A lysine on a helix of riboflavin kinase, from an unclassified Candidatus Bathyarchaeota archaeon, meets all three light-chain binding loops of the starting antibody Fv. Nearby, the target offers a partly hydrophobic patch and glycine-containing loops, while a more polar surface faces heavy-chain CDR-H2. Nothing here is measured in a laboratory: the structures are predicted, and each effect is judged by the model's score for the interface.

Target sequence: MFHYFGEGTLPETLVIKGKVFSGSGEGAKYVKLPWVKKQIAAKCGFTPYPGTLNVRLVEKNFVLKDLAKKVKAVEISSKEGFCRGVCFRAIFKDSTECVIVLPEITGYPDNIVEIVAPVNLREKFGLKDGETVEVKIVLE

Starting Fv: VH: EVQLVESGGGLVQPGGSLRLSCSASGFTFNLNDMHWVRQVPGKGLVWISFTDASGTDTAYADSVRGRFIISRDNAKNTLYLEMNNLRGEDTAVYYCAREDEALDDWGQGTLVTVSS VL: DIQLTQSPDSLAVSLGERATINCKSSQSLYSARLNANLLNWYQQRPGQPPRLLIHWASNRASGVPDRFSGSGFGTDFTLTITSLQAEDVAIYYCQQDKGRKYTFGQGTKLEIK

A model of the two together, with the target as the first chain:
């Protein structure tokens, strides 16, 4: 977990809060695709657990899509005709390196964050639906 | 070879309880979501429940929510279904299924009969 | 919940001919993220557990003969069996995995004339 507090520099991390919820499972299906799994391993440095932690943001002023305009996100390229995605490096609960996956699809909710990690975060931290968590997005 | 073997079915009175087990082999059990699907003899397939690879995310059909509990023991490569407050409409063959692309592998099923 | 309605409930087809089974969903099964329709097909022969035939509308599962094919988009899906053989006598089910709760169609019984 990194914070930068310096003159005229952007913070190294951005903290966001949200509540854990159970999604439709499409994110987990996406992460299981062989070409997605390989790119996360090669570009993000870990083999992903085959699932996502879904978090509904409590911050009303934060929009993840706007962050992609300000930082260099990792692109998850797709086969022809498949949806592209971007990943933001993040740290969950000050201990676990992960990525936030943002699919490039029209109408994707502005208040949803999908977290992919090398381990199952619910199991590691005993998380349940409705629980508030913090995620620190690494800014480069 | 993927193998799924259900056990624990039998005859039970209405209001009773039963625990089904599904022993898995031939794949890395702790990397697959697992499902229970039932079939009343002579009728169609009805999805009951799933649990994710770790056992921490679950979902249930409305007809069984609050009465059935899915769980898994990844150290024993075993999936469970605890069935409580059983009713006549719960009489069915219960299948264990492994999700890979879809419900790719199925056991032979175990019959649960809830007699009146 | 997403409801799946199959048609017909049963059909009889001569050996070597074509069988067509339809599945209609109460909601679109298309996922833009996966660029796929999340509808699967299963075969259940008498006395056997179900067998996966088609994954996500059109992808044949391993070991499934190429006389089985699937198509469709959104809410309307079709399973086609060409060159029908005796071992194809079975009940066929569609199933969706778009929702968190999976659902099956009611089944279509295929018989040989």
């Amino acid at each position: 977990m990194f914070h930068y507090f310096g003159e005229g520099t952007l913070p190294e991390t951005l903290v966001i809060k949200g509540k854990v919820f159970s999604g439709s499972g499409e994110g987990a299906k996406y992460v299981k695709l062989p070409w997605v799994k390989k790119q996360i391993a090669a570009k993000c440095g870990f083999t992903p657990y085959p699932g996502t932690l879904n978090v509904r943001l409590v911050e009303k002023n934060f929009v993840l899509k706007d962050l992609a305009k300000k930082v260099k996100a990792v692109e998850i390229s797709s086969k022809e005709g498949f949806c592209r995605g971007v990943c933001f490096r993040a740290i969950f609960k000050d201990s676990t390196e992960c990525v936030i996956v943002l699919p490039e699809i029209t109408g994707y909710p502005d208040n949803i964050v999908e977290i992919v990690a090398p381990v199952n975060l619910r199991e590691k931290f005993g998380l349940k639906d409705g629980e508030t968590v913090e995620v620190k997005i690494v800014l480069e | 070879e993927v193998q799924l073997v259900e056990s624990g079915g039998g005859l039970v009175q209405p209001g009773g309880s039963l625990r089904l087990s599904c022993s898995a082999s031939g794949f890395t059990f702790n990397l697959n979501d697992m499902h229970w699907v039932r079939q009343v003899p002579g009728k169609g397939l009805v999805w009951i429940s799933f649990t994710d690879a770790s056992g921490t995310d679950t979902a249930y059909a409305d007809s069984v929510r609050g009465r059935f509990i899915i769980s898994r023991d990844n150290a024993k490569n075993t999936l469970y279904l605890e069935m409580n407050n059983l009713r006549g409409e719960d009489t069915a063959v219960y299948y264990c299924a492994r999700e890979d692309e879809a419900l790719d592998d199925w056991g032979q099923g175990t019959l649960v009969t809830v007699s009146s | 919940d997403i409801q799946l309605t199959q048609s017909p409930d049963s059909l009889a087809v001569s050996l070597g001919e074509r069988a067509t089974i339809n599945c209609k969903s109460s909601q679109s099964l298309y996922s833009a993220r996966l660029n796929a329709n999340l509808l699967n097909w299963y075969q259940q022969r008498p006395g056997q557990p179900p067998r996966l035939l088609i994954h996500w509308a059109s992808n044949r599962a391993s070991g499934v003969p190429d006389r089985f094919s699937g198509s469709g988009f959104g809410t309307d899906f079709t399973l086609t069996i060409t060159s029908l053989q005796a071992e194809d006598v079975a009940i066929y089910y569609c199933q969706q995995d778009k929702g968190r709760k999976y659902t099956f169609g009611q089944g279509t019984k295929l018989e040989i004339k």

Numbering is sequential along each chain. Antibody residues are labelled heavy-chain or light-chain, and unlabelled residues belong to the target.

The first step combines heavy-chain p.Thr56Gly/p.Glu101Gln with light-chain p.Arg33Trp. The threonine rests on Arg122 and Glu123, the glutamate has no stable contact, and the arginine lies against Tyr30 and Pro103 while pairing with Glu114. The set is predicted to be helpful and becomes the parent sequence. The tryptophan spreads across Glu26, Gly27, Tyr30, Val101, Pro103, Ile105, Tyr108 and Glu114, whereas the glycine only grazes Arg122 and the glutamine remains unengaged. Burying the indole probably outweighs the lost salt bridges to Glu114 and, from light-chain Lys98, to Glu26, although no mutation is isolated.

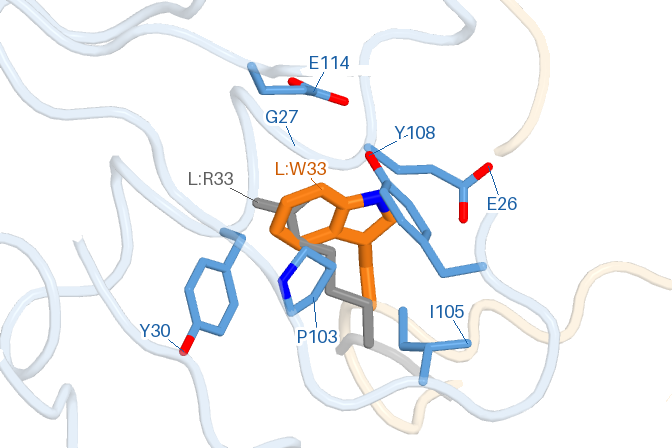
Light-chain p.Arg33Trp, with the old side chain gray, the new one orange, and target residues including Tyr30, Pro103, Ile105 and Glu114 blue. These views use one predicted model apiece and draw its polar contacts as dashes; the text goes by what most predictions agree on, which may be fewer bonds.

Light-chain p.Asn35Ser/p.Asp97Glu alters an asparagine that hydrogen-bonds to the Gly81 backbone and touches Phe82, and an aspartate lying against Lys29. The pair is predicted to be harmless but brings no gain, so it is not kept. Serine preserves the hydrogen bond, and the longer glutamate forms a salt bridge with Lys29, whose benefit may be offset by the cost of desolvating the charges.

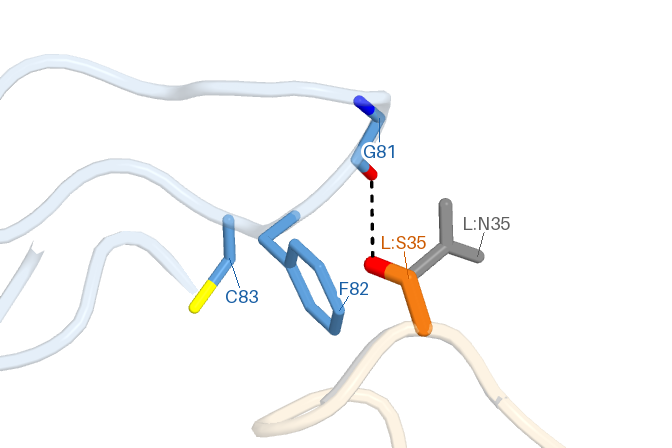
Light-chain p.Asn35Ser beside target Gly81, Phe82 and Cys83.

Heavy-chain p.Ala53Ile is next paired with light-chain p.Asp97Glu, at residues touching Tyr49 and Lys29, respectively. By the score, the variant is level with the parent sequence, which stays. Isoleucine extends to Pro50 and the Lys29 salt bridge reappears, but heavy-chain Ser54 loses its packing against Asn120, suggesting an even trade.

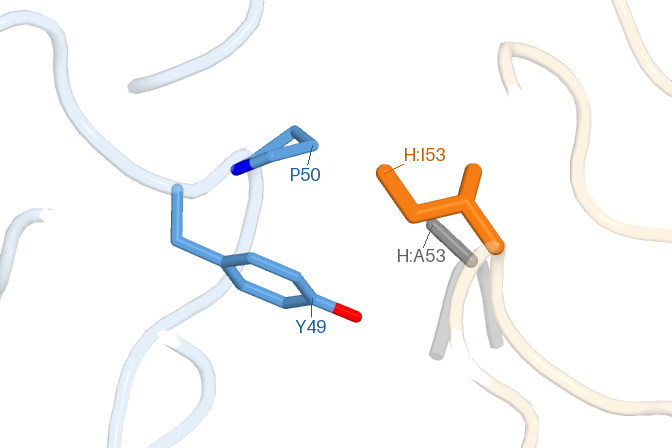
Heavy-chain p.Ala53Ile beside target Tyr49 and Pro50.

Heavy-chain p.Asp52Asn and light-chain p.Trp33Arg replace an aspartate hydrogen-bonded to Tyr49 and Asn120, and the tryptophan covering the patch around Pro103. This variant is expected to be a weaker binder and is dropped. Arginine recovers the Glu114 salt bridge but leaves Val101, Ile105 and Tyr108 uncovered. Asparagine makes no lasting contact, and heavy-chain Ser54 loses hydrogen bonds too, so either mutation could be responsible.

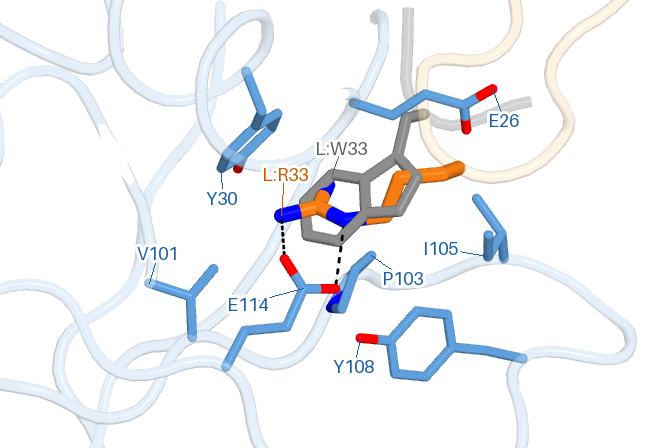
Light-chain p.Trp33Arg among target Tyr30, Val101, Pro103, Tyr108 and Glu114.

In the fifth step, heavy-chain p.Ala53Tyr and light-chain p.Ala32Ile enlarge alanines that touch Tyr49 and Ile105, respectively. The combination is predicted to be severely damaging and is discarded. Tyrosine reaches Pro50, and isoleucine retains the Ile105 contact, but light-chain Trp33 loses Ile105 and heavy-chain Ser54 loses its backbone hydrogen bond to Tyr49. Each larger side chain may be displacing a useful neighbour.

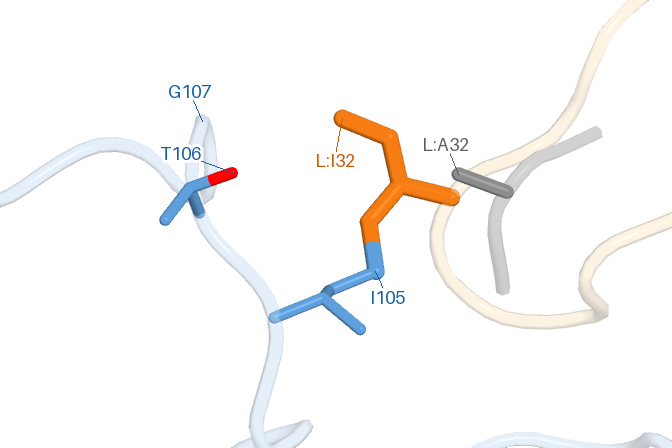
Light-chain p.Ala32Ile beside target Ile105, Thr106 and Gly107.

Heavy-chain p.Ser54Thr then accompanies light-chain p.Trp33Lys/p.Leu34Met/p.Leu38Pro. The serine hydrogen-bonds to Tyr49 and Asn120, the tryptophan covers its patch, light-chain Leu34 rests on Lys29 and Tyr30, and light-chain Leu38 skims Glu26 and Lys29. Far inferior by the score, the variant is set aside. The model cannot place it reliably, so no new contacts can be read. Loss of the indole and a backbone distorted by proline are both plausible causes.

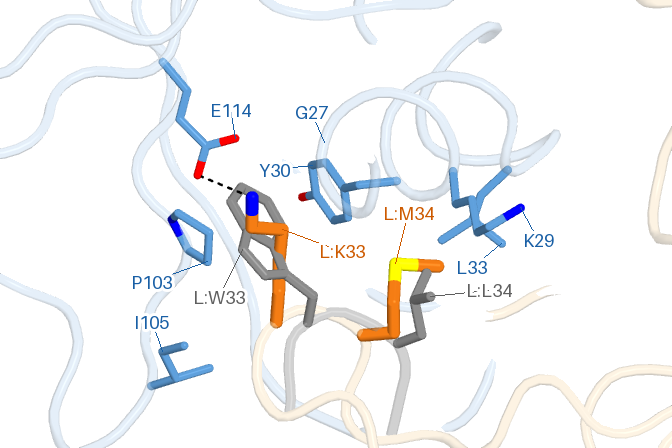
Light-chain p.Trp33Lys/p.Leu34Met with target Lys29, Tyr30, Leu33, Pro103 and Glu114.

The seventh step is light-chain p.Ala32Gly/p.Asn35Ser/p.Asp97Glu/p.Gly99Ser. The alanine touches Ile105, the asparagine Gly81 and Phe82, and the aspartate Lys29, while the glycine brushes Ser24. Together these mutations are predicted to be advantageous, and all enter the parent sequence. Light-chain Ser35 now hydrogen-bonds to the backbones of Gly81 and Cys83, and light-chain Glu97 pairs with Lys29. Light-chain Gly32 and Ser99 make only marginal contacts, yet the other two mutations gave no gain without them. Their effect may be indirect, perhaps with glycine letting CDR-L1 settle closer to Cys83.

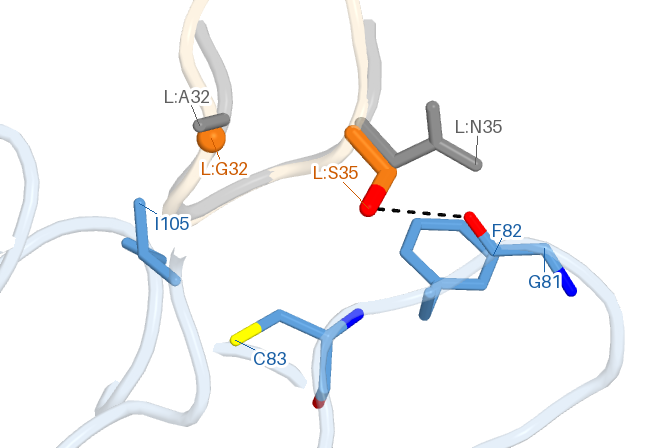
Light-chain p.Ala32Gly/p.Asn35Ser with target Gly81, Phe82, Cys83 and Ile105.

Heavy-chain p.Ala53Val and light-chain p.Arg100Gly change an alanine that now only grazes Tyr49, and an arginine that hydrogen-bonds to Ser22 and lies along the loop as far as Gly25. The exchange is predicted to be tolerated, without gain, and is not adopted. Valine meets Tyr49 and Pro50, glycine forms a main-chain hydrogen bond with the Ser24 backbone, and heavy-chain Asp57 gains a salt bridge to Arg122. The arginine side chain appears dispensable in this setting.

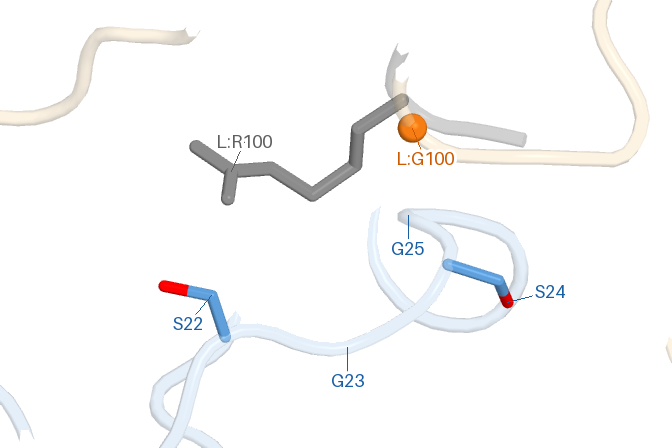
Light-chain p.Arg100Gly along target Ser22, Gly23, Ser24 and Gly25.

Heavy-chain p.Ala53Ile/p.Asp57Ser alters the same alanine near Tyr49 and an aspartate resting on Arg122. The result is superior by the score and becomes the parent sequence. Isoleucine lies against Tyr49 and Pro50, while serine scarcely reaches Asn120 and Arg122. A branched aliphatic group should suit those rings, but isoleucine brought no net gain in the third step, so the serine or the intervening light-chain changes may matter as well.

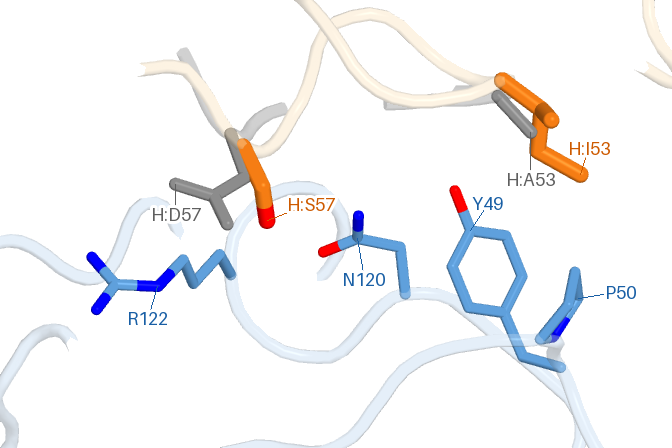
Heavy-chain p.Ala53Ile/p.Asp57Ser with target Tyr49, Pro50, Asn120 and Arg122.

The tenth step joins heavy-chain p.Ser54Leu to light-chain p.Ser31Leu/p.Arg100His. The heavy-chain serine hydrogen-bonds to Tyr49, Asn120 and Glu123, the light-chain serine to Glu26, and the arginine backbone to Ser24. The set is predicted to be very harmful and is rejected. No dependable model of the complex emerges, but leucine cannot reproduce either serine's side-chain hydrogen bonds, which is a likely contributor.

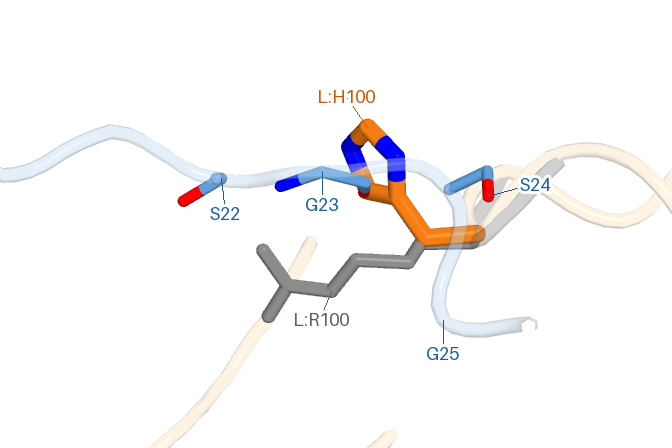
Light-chain p.Arg100His, overlaid on the parent sequence's pose, beside target Ser22 to Gly25.

Heavy-chain p.Asp52Leu comes with light-chain p.Ser31Arg/p.Leu34Ile/p.Lys98Ser. The aspartate hydrogen-bonds to Tyr49 and Asn120, the serine and lysine engage Glu26, and the leucine contacts Lys29, Tyr30 and Leu33. A much weaker binder is expected, and the parent sequence stands. The variant's placement is too uncertain for contacts to explain this, although bulkier residues at compact hydrogen-bonding positions are again suspect.

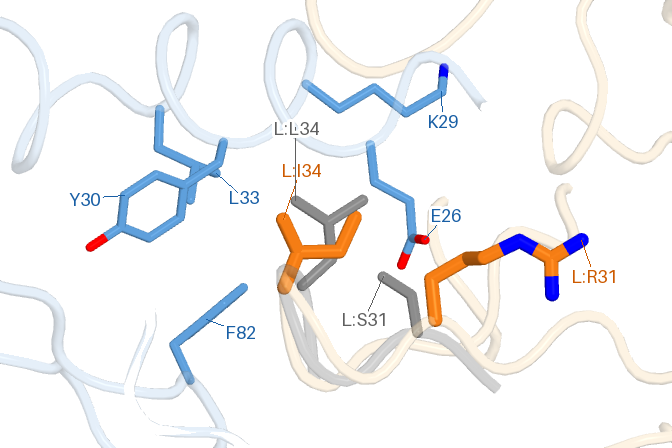
Light-chain p.Ser31Arg/p.Leu34Ile with target Glu26, Lys29, Tyr30, Leu33 and Phe82.

Heavy-chain p.Ser57Phe and light-chain p.Arg100Val/p.Tyr102Asn replace the serine bordering Asn120 and Arg122, the arginine whose backbone bonds to Ser24, and a tyrosine hydrogen-bonded to Lys29. This variant is markedly inferior by the score and is not retained. Neither phenylalanine nor asparagine holds a contact, and valine merely skims Gly23 to Gly25. Lys29 loses both the tyrosine and a salt bridge with heavy-chain Glu99, which may account for part of the decline.

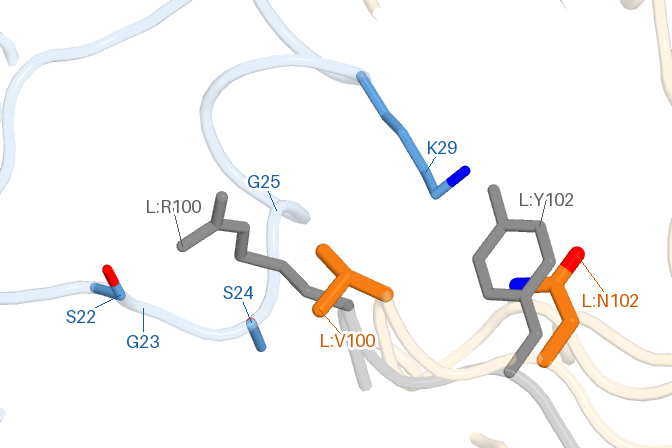
Light-chain p.Arg100Val/p.Tyr102Asn with target Ser22 to Gly25 and Lys29.

The thirteenth step combines heavy-chain p.Ile53Tyr/p.Gly56Ser/p.Ser57Asn with light-chain p.Gly32Leu. The isoleucine rests on Tyr49 and Pro50, the other heavy-chain residues brush Asn120 and Arg122, and the light-chain glycine grazes Glu26, Cys83 and Ile105. The mutations are predicted to be highly damaging and are dropped. Tyrosine keeps the isoleucine's partners and leucine meets Ile105, while the new serine and asparagine contribute little contact. Heavy-chain Asp52 and Ser54, however, lose hydrogen bonds to Asn120 and Tyr49, respectively. As in the fifth step, crowding is plausible, but bulk at heavy-chain 53 cannot be separated from bulk at light-chain 32.

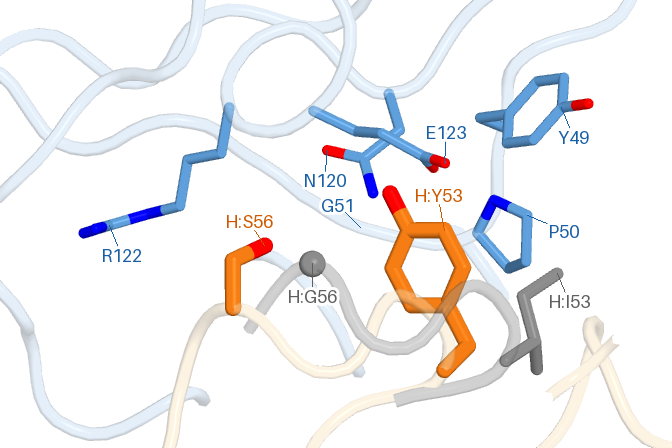
Heavy-chain p.Ile53Tyr/p.Gly56Ser with target Tyr49, Pro50, Asn120, Arg122 and Glu123.

Heavy-chain p.Ser54Val/p.Ser57Gly and light-chain p.Lys98Thr change, in order, the serine bonded to Tyr49, Asn120 and Glu123, the serine near Arg122, and the lysine against Glu26. The variant is expected to be a far weaker binder and is discarded. Valine only rests on Asn120, glycine has no stable partner, and threonine hardly reaches Ser24 or Glu26. The lost hydrogen-bond network is the likeliest cause, though it is not tested alone.

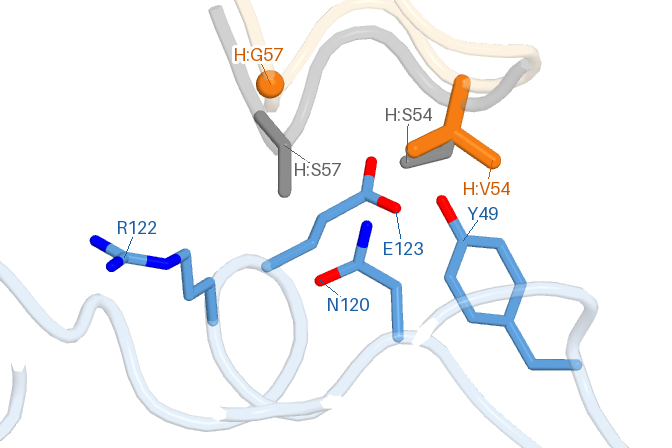
Heavy-chain p.Ser54Val/p.Ser57Gly with target Tyr49, Asn120, Arg122 and Glu123.

Light-chain p.Trp33Leu/p.Ser35Val replaces the tryptophan on the Pro103 patch and the serine bonded to the Gly81 and Cys83 backbones. The pair is predicted to be harmful and is not kept. Leucine retains Glu26, Tyr30, Pro103 and Ile105 but misses Gly27, Val101, Tyr108 and Glu114. Valine touches Gly81 and Phe82 without hydrogen bonding. Hydrophobicity alone apparently cannot replace the combination of a broad ring and a hydroxyl.

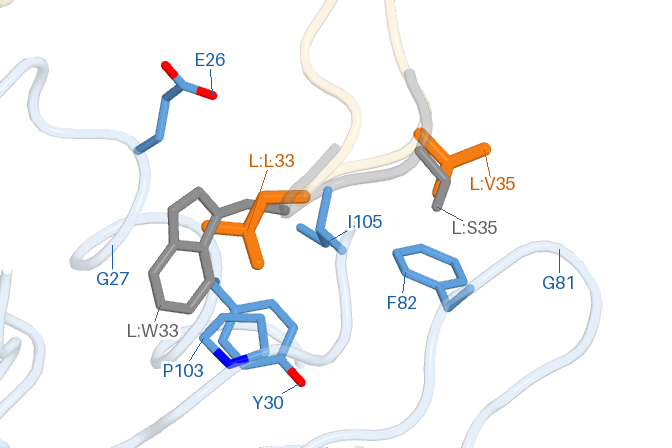
Light-chain p.Trp33Leu/p.Ser35Val with target Tyr30, Gly81, Phe82, Pro103 and Ile105.

The best design is therefore the product of the ninth step, far superior to the starting Fv by the score and modelled with a confident interface. It carries heavy-chain p.Ala53Ile/p.Thr56Gly/p.Asp57Ser/p.Glu101Gln and light-chain p.Ala32Gly/p.Arg33Trp/p.Asn35Ser/p.Asp97Glu/p.Gly99Ser.

Final Fv: VH: EVQLVESGGGLVQPGGSLRLSCSASGFTFNLNDMHWVRQVPGKGLVWISFTDISGGSTAYADSVRGRFIISRDNAKNTLYLEMNNLRGEDTAVYYCAREDQALDDWGQGTLVTVSS VL: DIQLTQSPDSLAVSLGERATINCKSSQSLYSGWLSANLLNWYQQRPGQPPRLLIHWASNRASGVPDRFSGSGFGTDFTLTITSLQAEDVAIYYCQQEKSRKYTFGQGTKLEIK

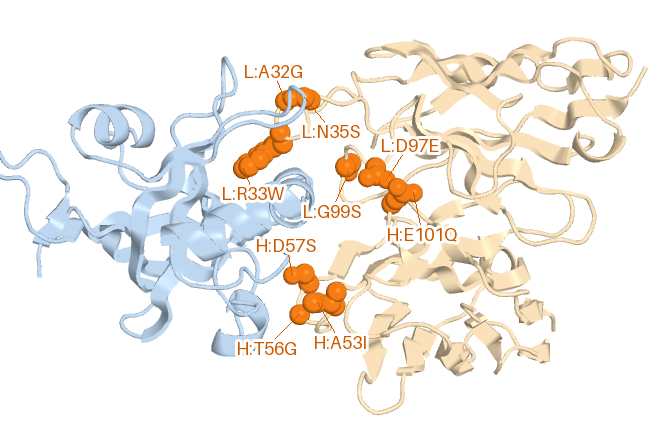
The final complex, with the target pale blue, the antibody pale orange, and side chains that differ from the start as orange spheres.

Because every step changes several residues, preferences at single positions remain inferences. The predictions favor a broad aromatic side chain, tryptophan, at light-chain 33 to cover Tyr30, Val101, Pro103, Ile105 and Tyr108. Around it they favor small hydrogen-bonding residues, with light-chain Ser31 facing Glu26 and light-chain Ser35 facing the Gly81 and Cys83 backbones. Lys29 is held by heavy-chain Glu99 and light-chain Leu34, Glu97 and Tyr102, while heavy-chain Asp33 pairs with Lys32. At Tyr49, Asn120 and Glu123, the preference is for compact polar residues, heavy-chain Asp52 and Ser54, with a modest aliphatic group between them and small residues at heavy-chain 56 and 57.

The predictions disfavor replacing the tryptophan with a charged or smaller residue, putting hydrophobic groups in place of the hydrogen-bonding serines, stripping Lys29 of its partners, and combining tyrosine at heavy-chain 53 with a bulky residue at light-chain 32.